Client: This site on the bacterial large ribosomal subunit protein uL23 mixes greasy side chains with charged ones, many on loops. How does a binder cover the former without stranding the latter away from water?

The target sequence is: MKSPYEVIKRPIITEKSMSLLDENKYTFEVDKNANKPEIKAAIEQIFDGVKVKKVRTMNYEGKKVRTRHGIGKKADWKKAVVTLTDDSAEIEYFEGL

The starting design, a helical minibinder of 83 residues, is: EEISDEELEEIFEELARLAQELMERSRWRGWIREIFEAIADFYLEIRRKKRANSERGKKFVRFMRKKIESLRRSLERIERRRQ

A model of the two together, with the target as the first chain:
Amino acid sequence: MKSPYEVIKRPIITEKSMSLLDENKYTFEVDKNANKPEIKAAIEQIFDGVKVKKVRTMNYEGKKVRTRHGIGKKADWKKAVVTLTDDSAEIEYFEGL
Amino acid sequence: EEISDEELEEIFEELARLAQELMERSRWRGWIREIFEAIADFYLEIRRKKRANSERGKKFVRFMRKKIESLRRSLERIERRRQ
């Protein structure tokens, strides 16, 4: 079974994701092969007291970059927006580490 | 309510110092690094665009202050376990 830290790779912190926090929504880069139930389970395992209401996923194609050999491509990646229940604890990234 | 470039830098540098300290003491160094780098990338964007005093910039400043407190709590817990 994959470690939850292999499923949830890093938080995404942008102007948009910061605004989503007001809606109790947290944004992460996740394993591109993870499905919504796996993402929910991983979040709830990593963060004590967190209860996930909904997971939305978005797949992104890696950006094309210029190299000396022509056009290269960064790896494809998956974003997840995780909505917590009203009675959930907040996600604390550094807690328990 | 307005934050200077110097105040913004001080907040980020304190967060960076605490994150580095936690990475040195925690088995979760890779995870801590990923979180810190996500914060640092956005900090650099906010600083470059001079958006610290926008609504979203002010929200990010509050977010960083909250993470500083979270980092302090985690470091305090590690110190207690060593005693």

Consultant: We can compare each candidate with the template, meaning the best design so far. All the structures and binding outcomes here are computed, with nothing measured.

Client: Take Ala38→Glu, in binder helix 2. The alanine rests against target Pro11 and Ile13.

Consultant: Predicted affinity is much lower, and no reliable bound arrangement emerges. A larger, charged side chain probably fits poorly against this nonpolar patch.

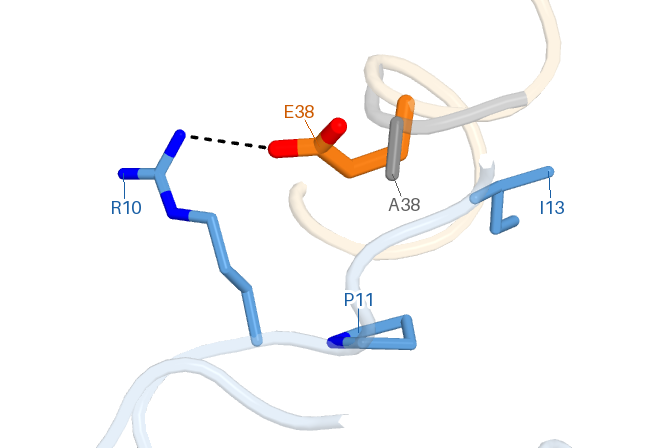
Ala38→Glu near target Arg10, Pro11 and Ile13, with the old side chain gray, the new one orange and target residues blue. In every panel, a dashed line is a polar contact in that particular model; the text follows the consensus of the predictions, so the two can differ.

Client: What about Ala38→Ser + Arg73→Tyr? Besides that alanine, it replaces a helix 3 arginine paired with target Glu95.

Consultant: Predicted affinity is lower. Ser38 hydrogen-bonds to the target backbone at Pro11 and Ile13, while Tyr73 finds no lasting partner. Burying a hydroxyl or losing the salt bridge could each be responsible.

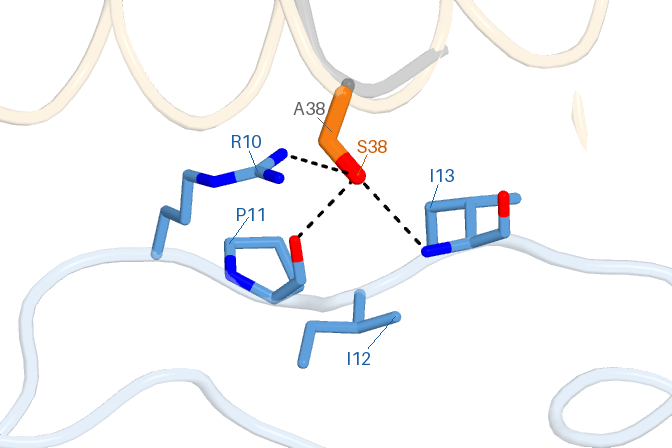
Ala38→Ser beside target Pro11 and Ile13.

Client: And Asp5→Val + Phe42→Val? Binder Asp5, in helix 1, has no stable target contact; Phe42, in helix 2, touches target Ile13, Thr14 and Glu15.

Consultant: Predicted affinity is higher, and this becomes the template. Val42 meets target Thr14 and Met18, while Val5 stays out of contact. Binder Trp31 also gains a hydrogen bond to the backbone of target Tyr93. A smaller residue at 42 may let the helix settle better, but neither change can be credited alone.

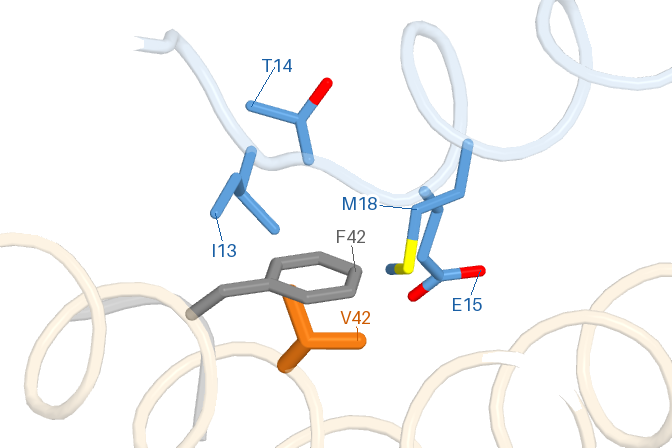
Phe42→Val with target Ile13, Thr14, Glu15 and Met18.

Client: Consider Glu34→Lys + Leu71→Phe. Glu34, in helix 2, forms a salt bridge with target Arg10, and Leu71, in helix 3, leans on target Phe94.

Consultant: This candidate has far lower predicted affinity and no dependable placement on the target. Lysine may repel Arg10, and phenylalanine may crowd Phe94.

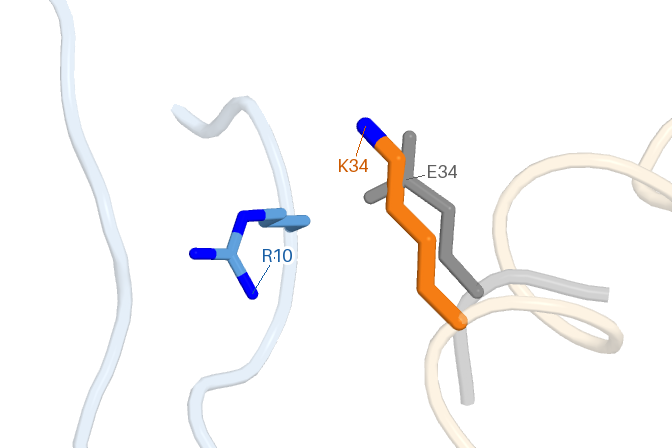
Glu34→Lys beside target Arg10.

Client: Arg51, in the binder loop between helices 2 and 3, pairs with target Glu15. What does Arg51→Tyr do?

Consultant: It makes predicted affinity much lower. Tyrosine keeps no steady hold on the target, which suggests that the lost charge pair matters.

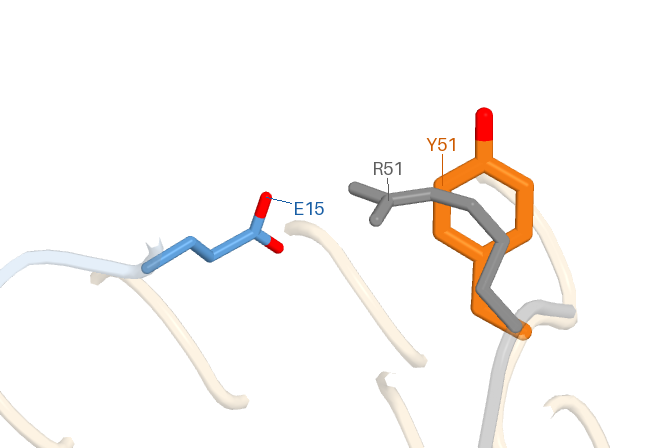
Arg51→Tyr near target Glu15.

Client: And Arg51→His, replacing that same partner of target Glu15?

Consultant: Again, predicted affinity is far lower. Histidine, shorter and mostly neutral, makes no lasting contact. Binder Arg56 pairs with Glu15 instead, apparently without making up the loss.

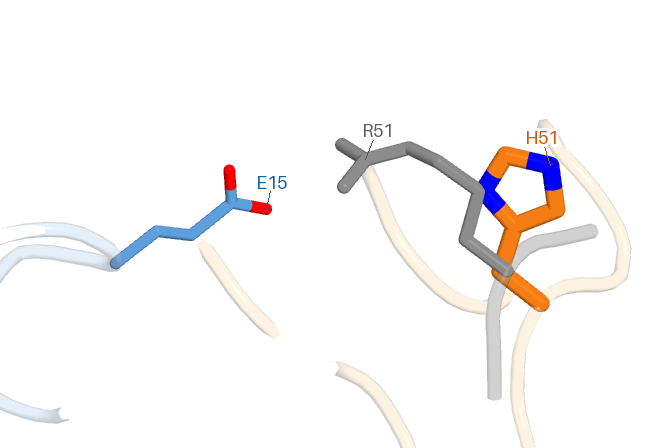
Arg51→His near target Glu15.

Client: How about Arg51→Phe + Phe60→Thr? Alongside the arginine that reaches target Glu15, it replaces a helix 3 ring lying against target Met18.

Consultant: Much lower predicted affinity results, with no convincing bound structure. Losing the arginine could suffice, so the effect of Thr60 is unknown.

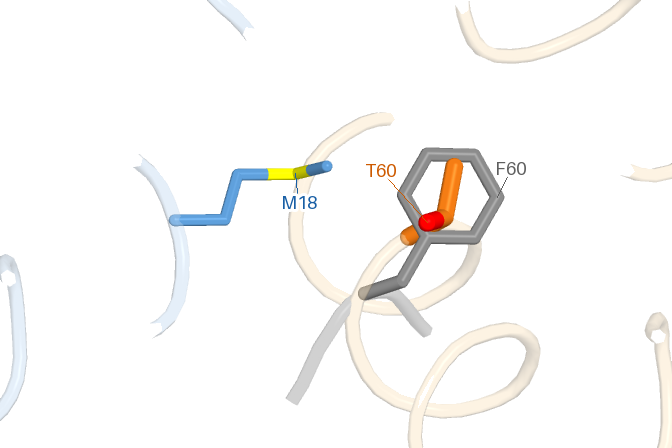
Phe60→Thr beside target Met18.

Client: Now Trp31→Leu + Lys67→Leu. Trp31, in helix 2, touches target Arg10, Pro11 and Leu97 and bonds to the Tyr93 backbone. Lys67, in helix 3, pairs with target Glu92 and lies along Tyr93 and Phe94.

Consultant: Predicted affinity is lower by a wide margin. Leu31 still reaches Arg10 and Leu97, and Leu67 still meets the aromatic rings, but the hydrogen bond, salt bridge and Pro11 contact are gone. Leucine seems to replace only part of what these residues offer, though their shares cannot be separated.

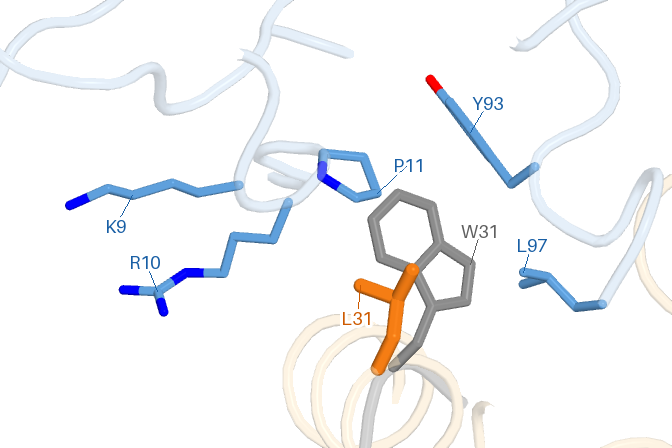
Trp31→Leu among target Arg10, Pro11, Tyr93 and Leu97.

Client: What of Trp28→Arg, in the loop before helix 2? The tryptophan touches target Leu97.

Consultant: Predicted affinity is higher, so Arg28 joins both valines in the template. It keeps Leu97 and also reaches target Tyr5. Binder Trp31 picks up target Tyr5 and Phe47, and binder Leu22 meets target Phe94. Arginine's flexible stem may fit this edge better while its charge stays in water.

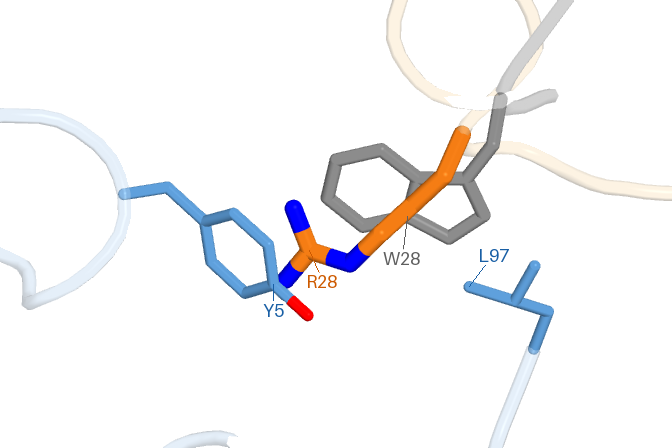
Trp28→Arg with target Tyr5 and Leu97.

Client: What happens with Leu71→Phe alone, where the leucine touches target Phe94?

Consultant: Predicted affinity is far lower. The new ring still meets Phe94, but binder Leu22 loses that contact, and binder Trp31 lets go of target Leu97 and the Tyr93 backbone. Extra bulk probably disturbs the surrounding fit. The earlier pairing with Lys34 therefore says little about the lysine.

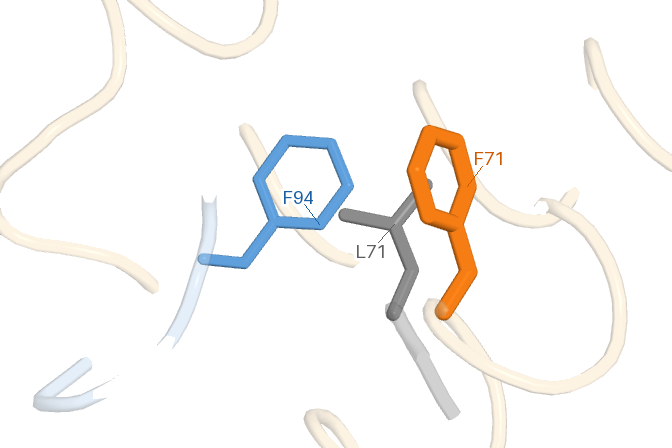
Leu71→Phe beside target Phe94.

Client: Ser70, in binder helix 3, hydrogen-bonds to target Glu92. How does Ser70→Gln fare?

Consultant: Predicted affinity is about the same, and the template keeps serine. Glutamine lies against Glu92 and bonds to the backbone of target Tyr93, plausibly an even trade.

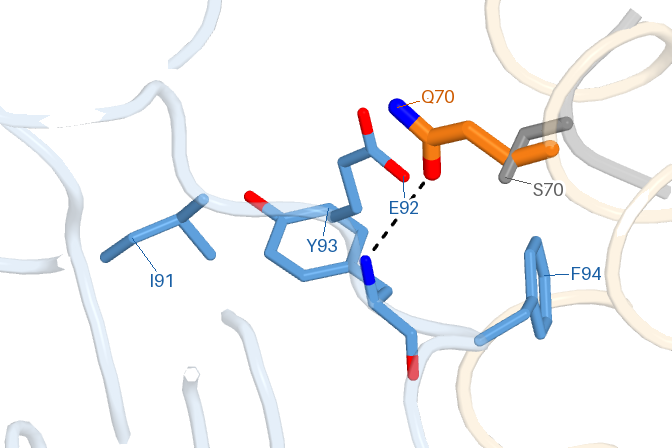
Ser70→Gln with target Glu92, Tyr93 and Phe94.

Client: And Arg51→Leu + Lys67→Leu? Arg51 still pairs with target Glu15, while Lys67 now simply lies along target Tyr93 and Phe94.

Consultant: The pair gives lower predicted affinity. Leu67 preserves the aromatic contacts, Leu51 has no stable partner, and binder Arg56 takes up Glu15. Losing Arg51 is a likely cause, though the contacts do not explain why the penalty is milder than with its other replacements.

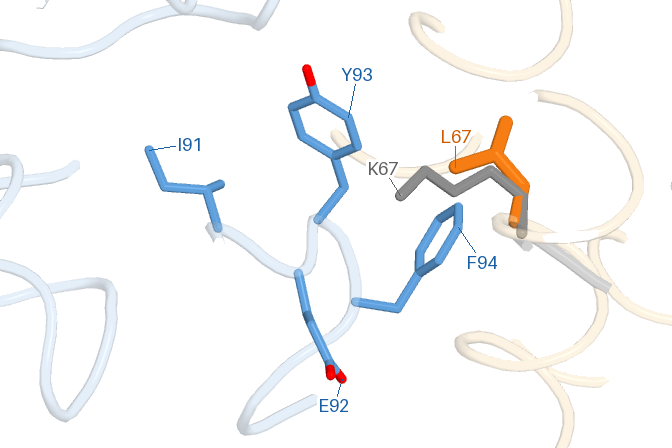
Lys67→Leu with target Glu92, Tyr93 and Phe94.

Client: Consider Glu34→Asn + Phe60→Met. In this template Glu34 touches target Arg10 without a salt bridge, and Phe60 touches target Met18.

Consultant: Predicted affinity is much lower. Both replacements keep those partners, yet binder Arg51 loses its bridge to target Glu15, with Arg56 stepping in. That indirect loss may be the cost, and either change could cause it.

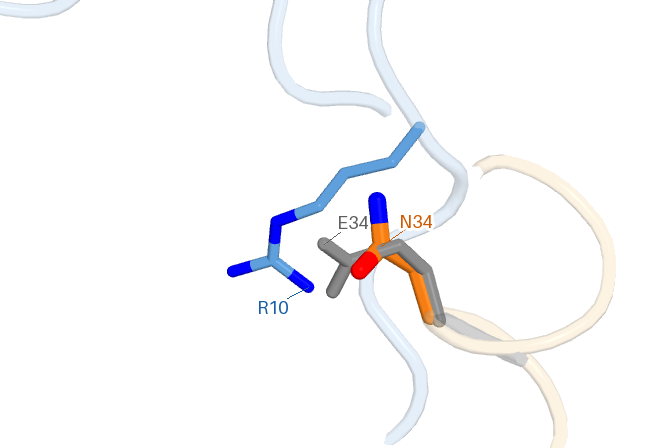
Glu34→Asn beside target Arg10.

Client: What about Ile35→Arg? This helix 2 isoleucine sits among target Pro11, Ile13, Tyr93 and Phe94.

Consultant: Here predicted affinity is far lower. Arginine stays among those residues and bonds to the Tyr93 backbone, but binder Arg28 and Trp31 both lose target Tyr5. A hydrogen bond probably cannot repay forcing a long, charged group into greasy surroundings.

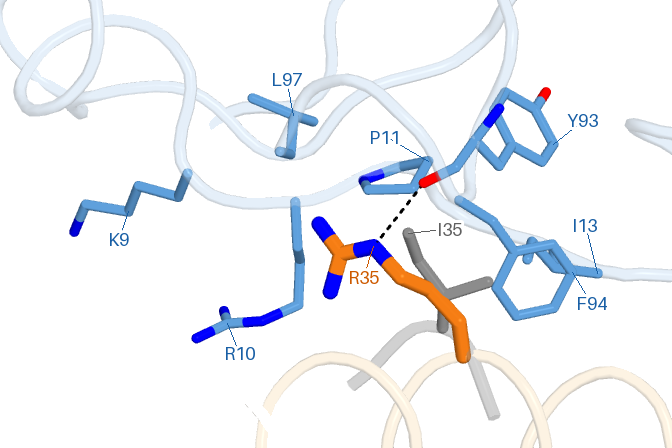
Ile35→Arg among target Pro11, Ile13, Tyr93 and Phe94.

Client: And Glu34→Ser, replacing the glutamate that rests against target Arg10?

Consultant: This candidate has higher predicted affinity and becomes the template. Serine still touches Arg10, binder Arg56 meets target Glu15, and binder Arg81 bonds to the backbone of target Leu97. A negative charge seems unnecessary here, and a small residue may ease the overall fit, although the local contact alone does not explain the gain.

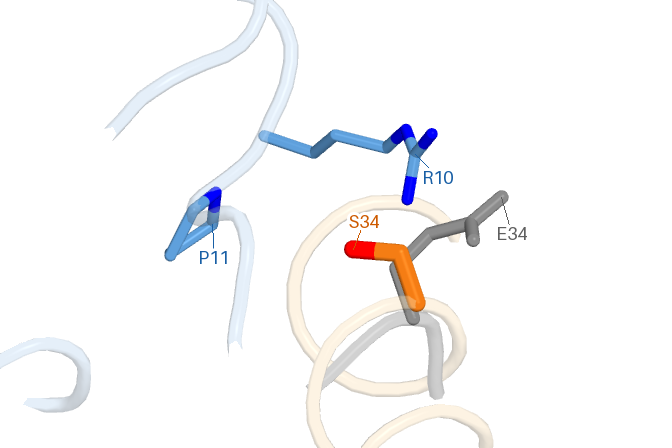
Glu34→Ser with target Arg10 and Pro11.

Client: Lys59, in binder helix 3, forms a salt bridge with target Asp22. What does Lys59→Arg do?

Consultant: It leaves predicted affinity essentially unchanged, so lysine stays. Arginine keeps the bridge and also touches target Met18 and Ser19, which apparently adds little.

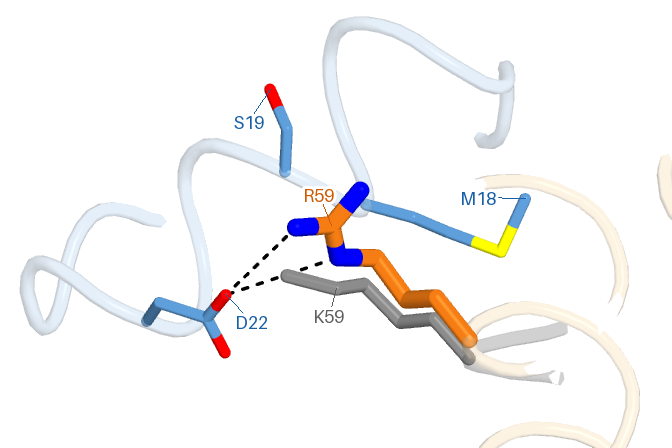
Lys59→Arg with target Met18, Ser19 and Asp22.

Client: How about Arg77→His, farther along helix 3? The arginine bonds to the backbone of target Phe94 and touches Glu95.

Consultant: Predicted affinity holds roughly level, and the template stands. Histidine has no persistent contact, so the arginine's interactions probably contribute little.

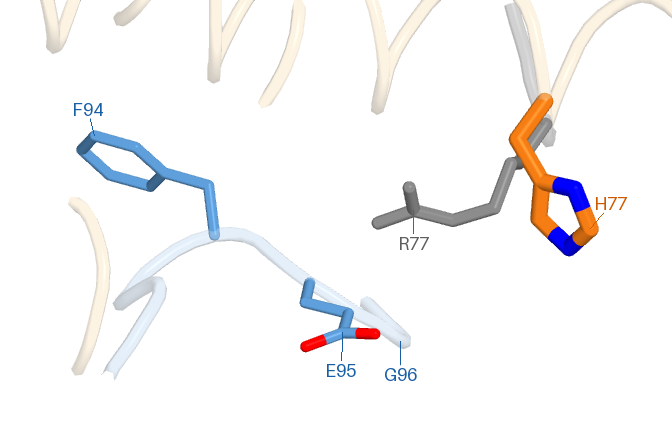
Arg77→His near target Phe94, Glu95 and Gly96.

Client: And Lys59→Ile, at the lysine paired with target Asp22?

Consultant: Predicted affinity is again similar, and the change is not kept. Isoleucine gives up the bridge and meets target Met18. Either the bridge is worth little or the nonpolar contact offsets its loss.

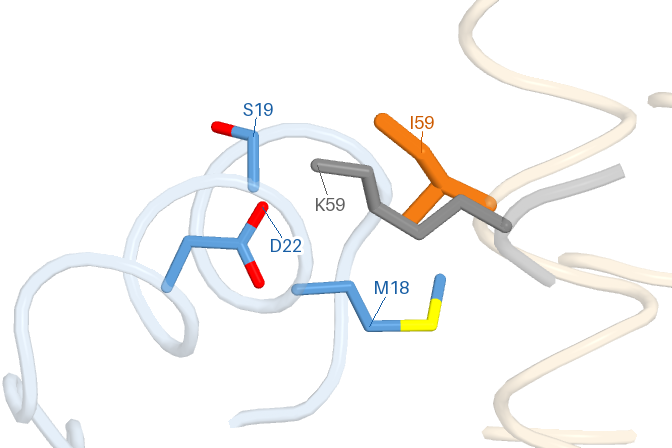
Lys59→Ile with target Met18, Ser19 and Asp22.

Client: Which design comes out best overall?

Consultant: The one carrying Asp5→Val + Trp28→Arg + Glu34→Ser + Phe42→Val. Its predicted affinity is much higher than the starting design's, and its interface is modelled with confidence.

Its sequence is: EEISVEELEEIFEELARLAQELMERSRRRGWIRSIFEAIADVYLEIRRKKRANSERGKKFVRFMRKKIESLRRSLERIERRRQ

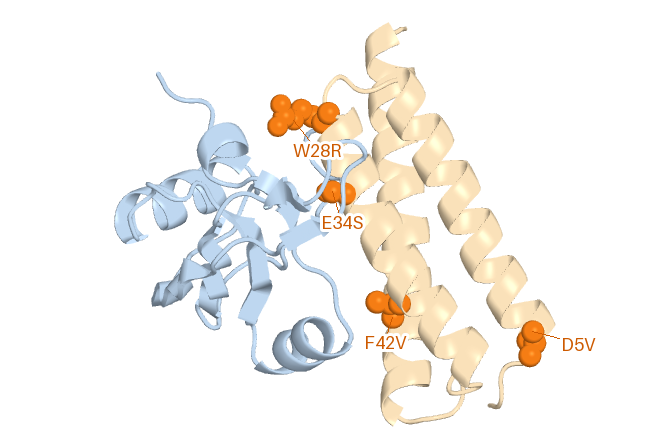
The whole final complex, with the target pale blue, the binder pale orange and side chains that differ from the start as orange spheres.

Client: So what does this target want from a binder?

Consultant: The predictions favor a closely fitted nonpolar center. Binder Ile35 covers target Pro11, Ile13, Tyr93 and Phe94, with leucine at 71 against Phe94 and a small alanine at 38. Binder Trp31 supplies a broad ring and a hydrogen bond to the target backbone, while Val42 and Phe60 meet target Met18, though no candidate isolates those positions. Binder Ile32, Ile39 and Phe63 extend this surface but are never varied.

Around that center, the predictions favor arginine at 51 facing target Glu15, arginine over tryptophan at 28, and serine over glutamate at 34. Binder positions 59, 70 and 77 tolerate the replacements tried, so a modelled salt bridge or hydrogen bond is not automatically valuable. The things to avoid, on this evidence, are large charged residues at 35 or 38, aromatic bulk at 71, and changes that break the pairing of binder Arg51 with target Glu15.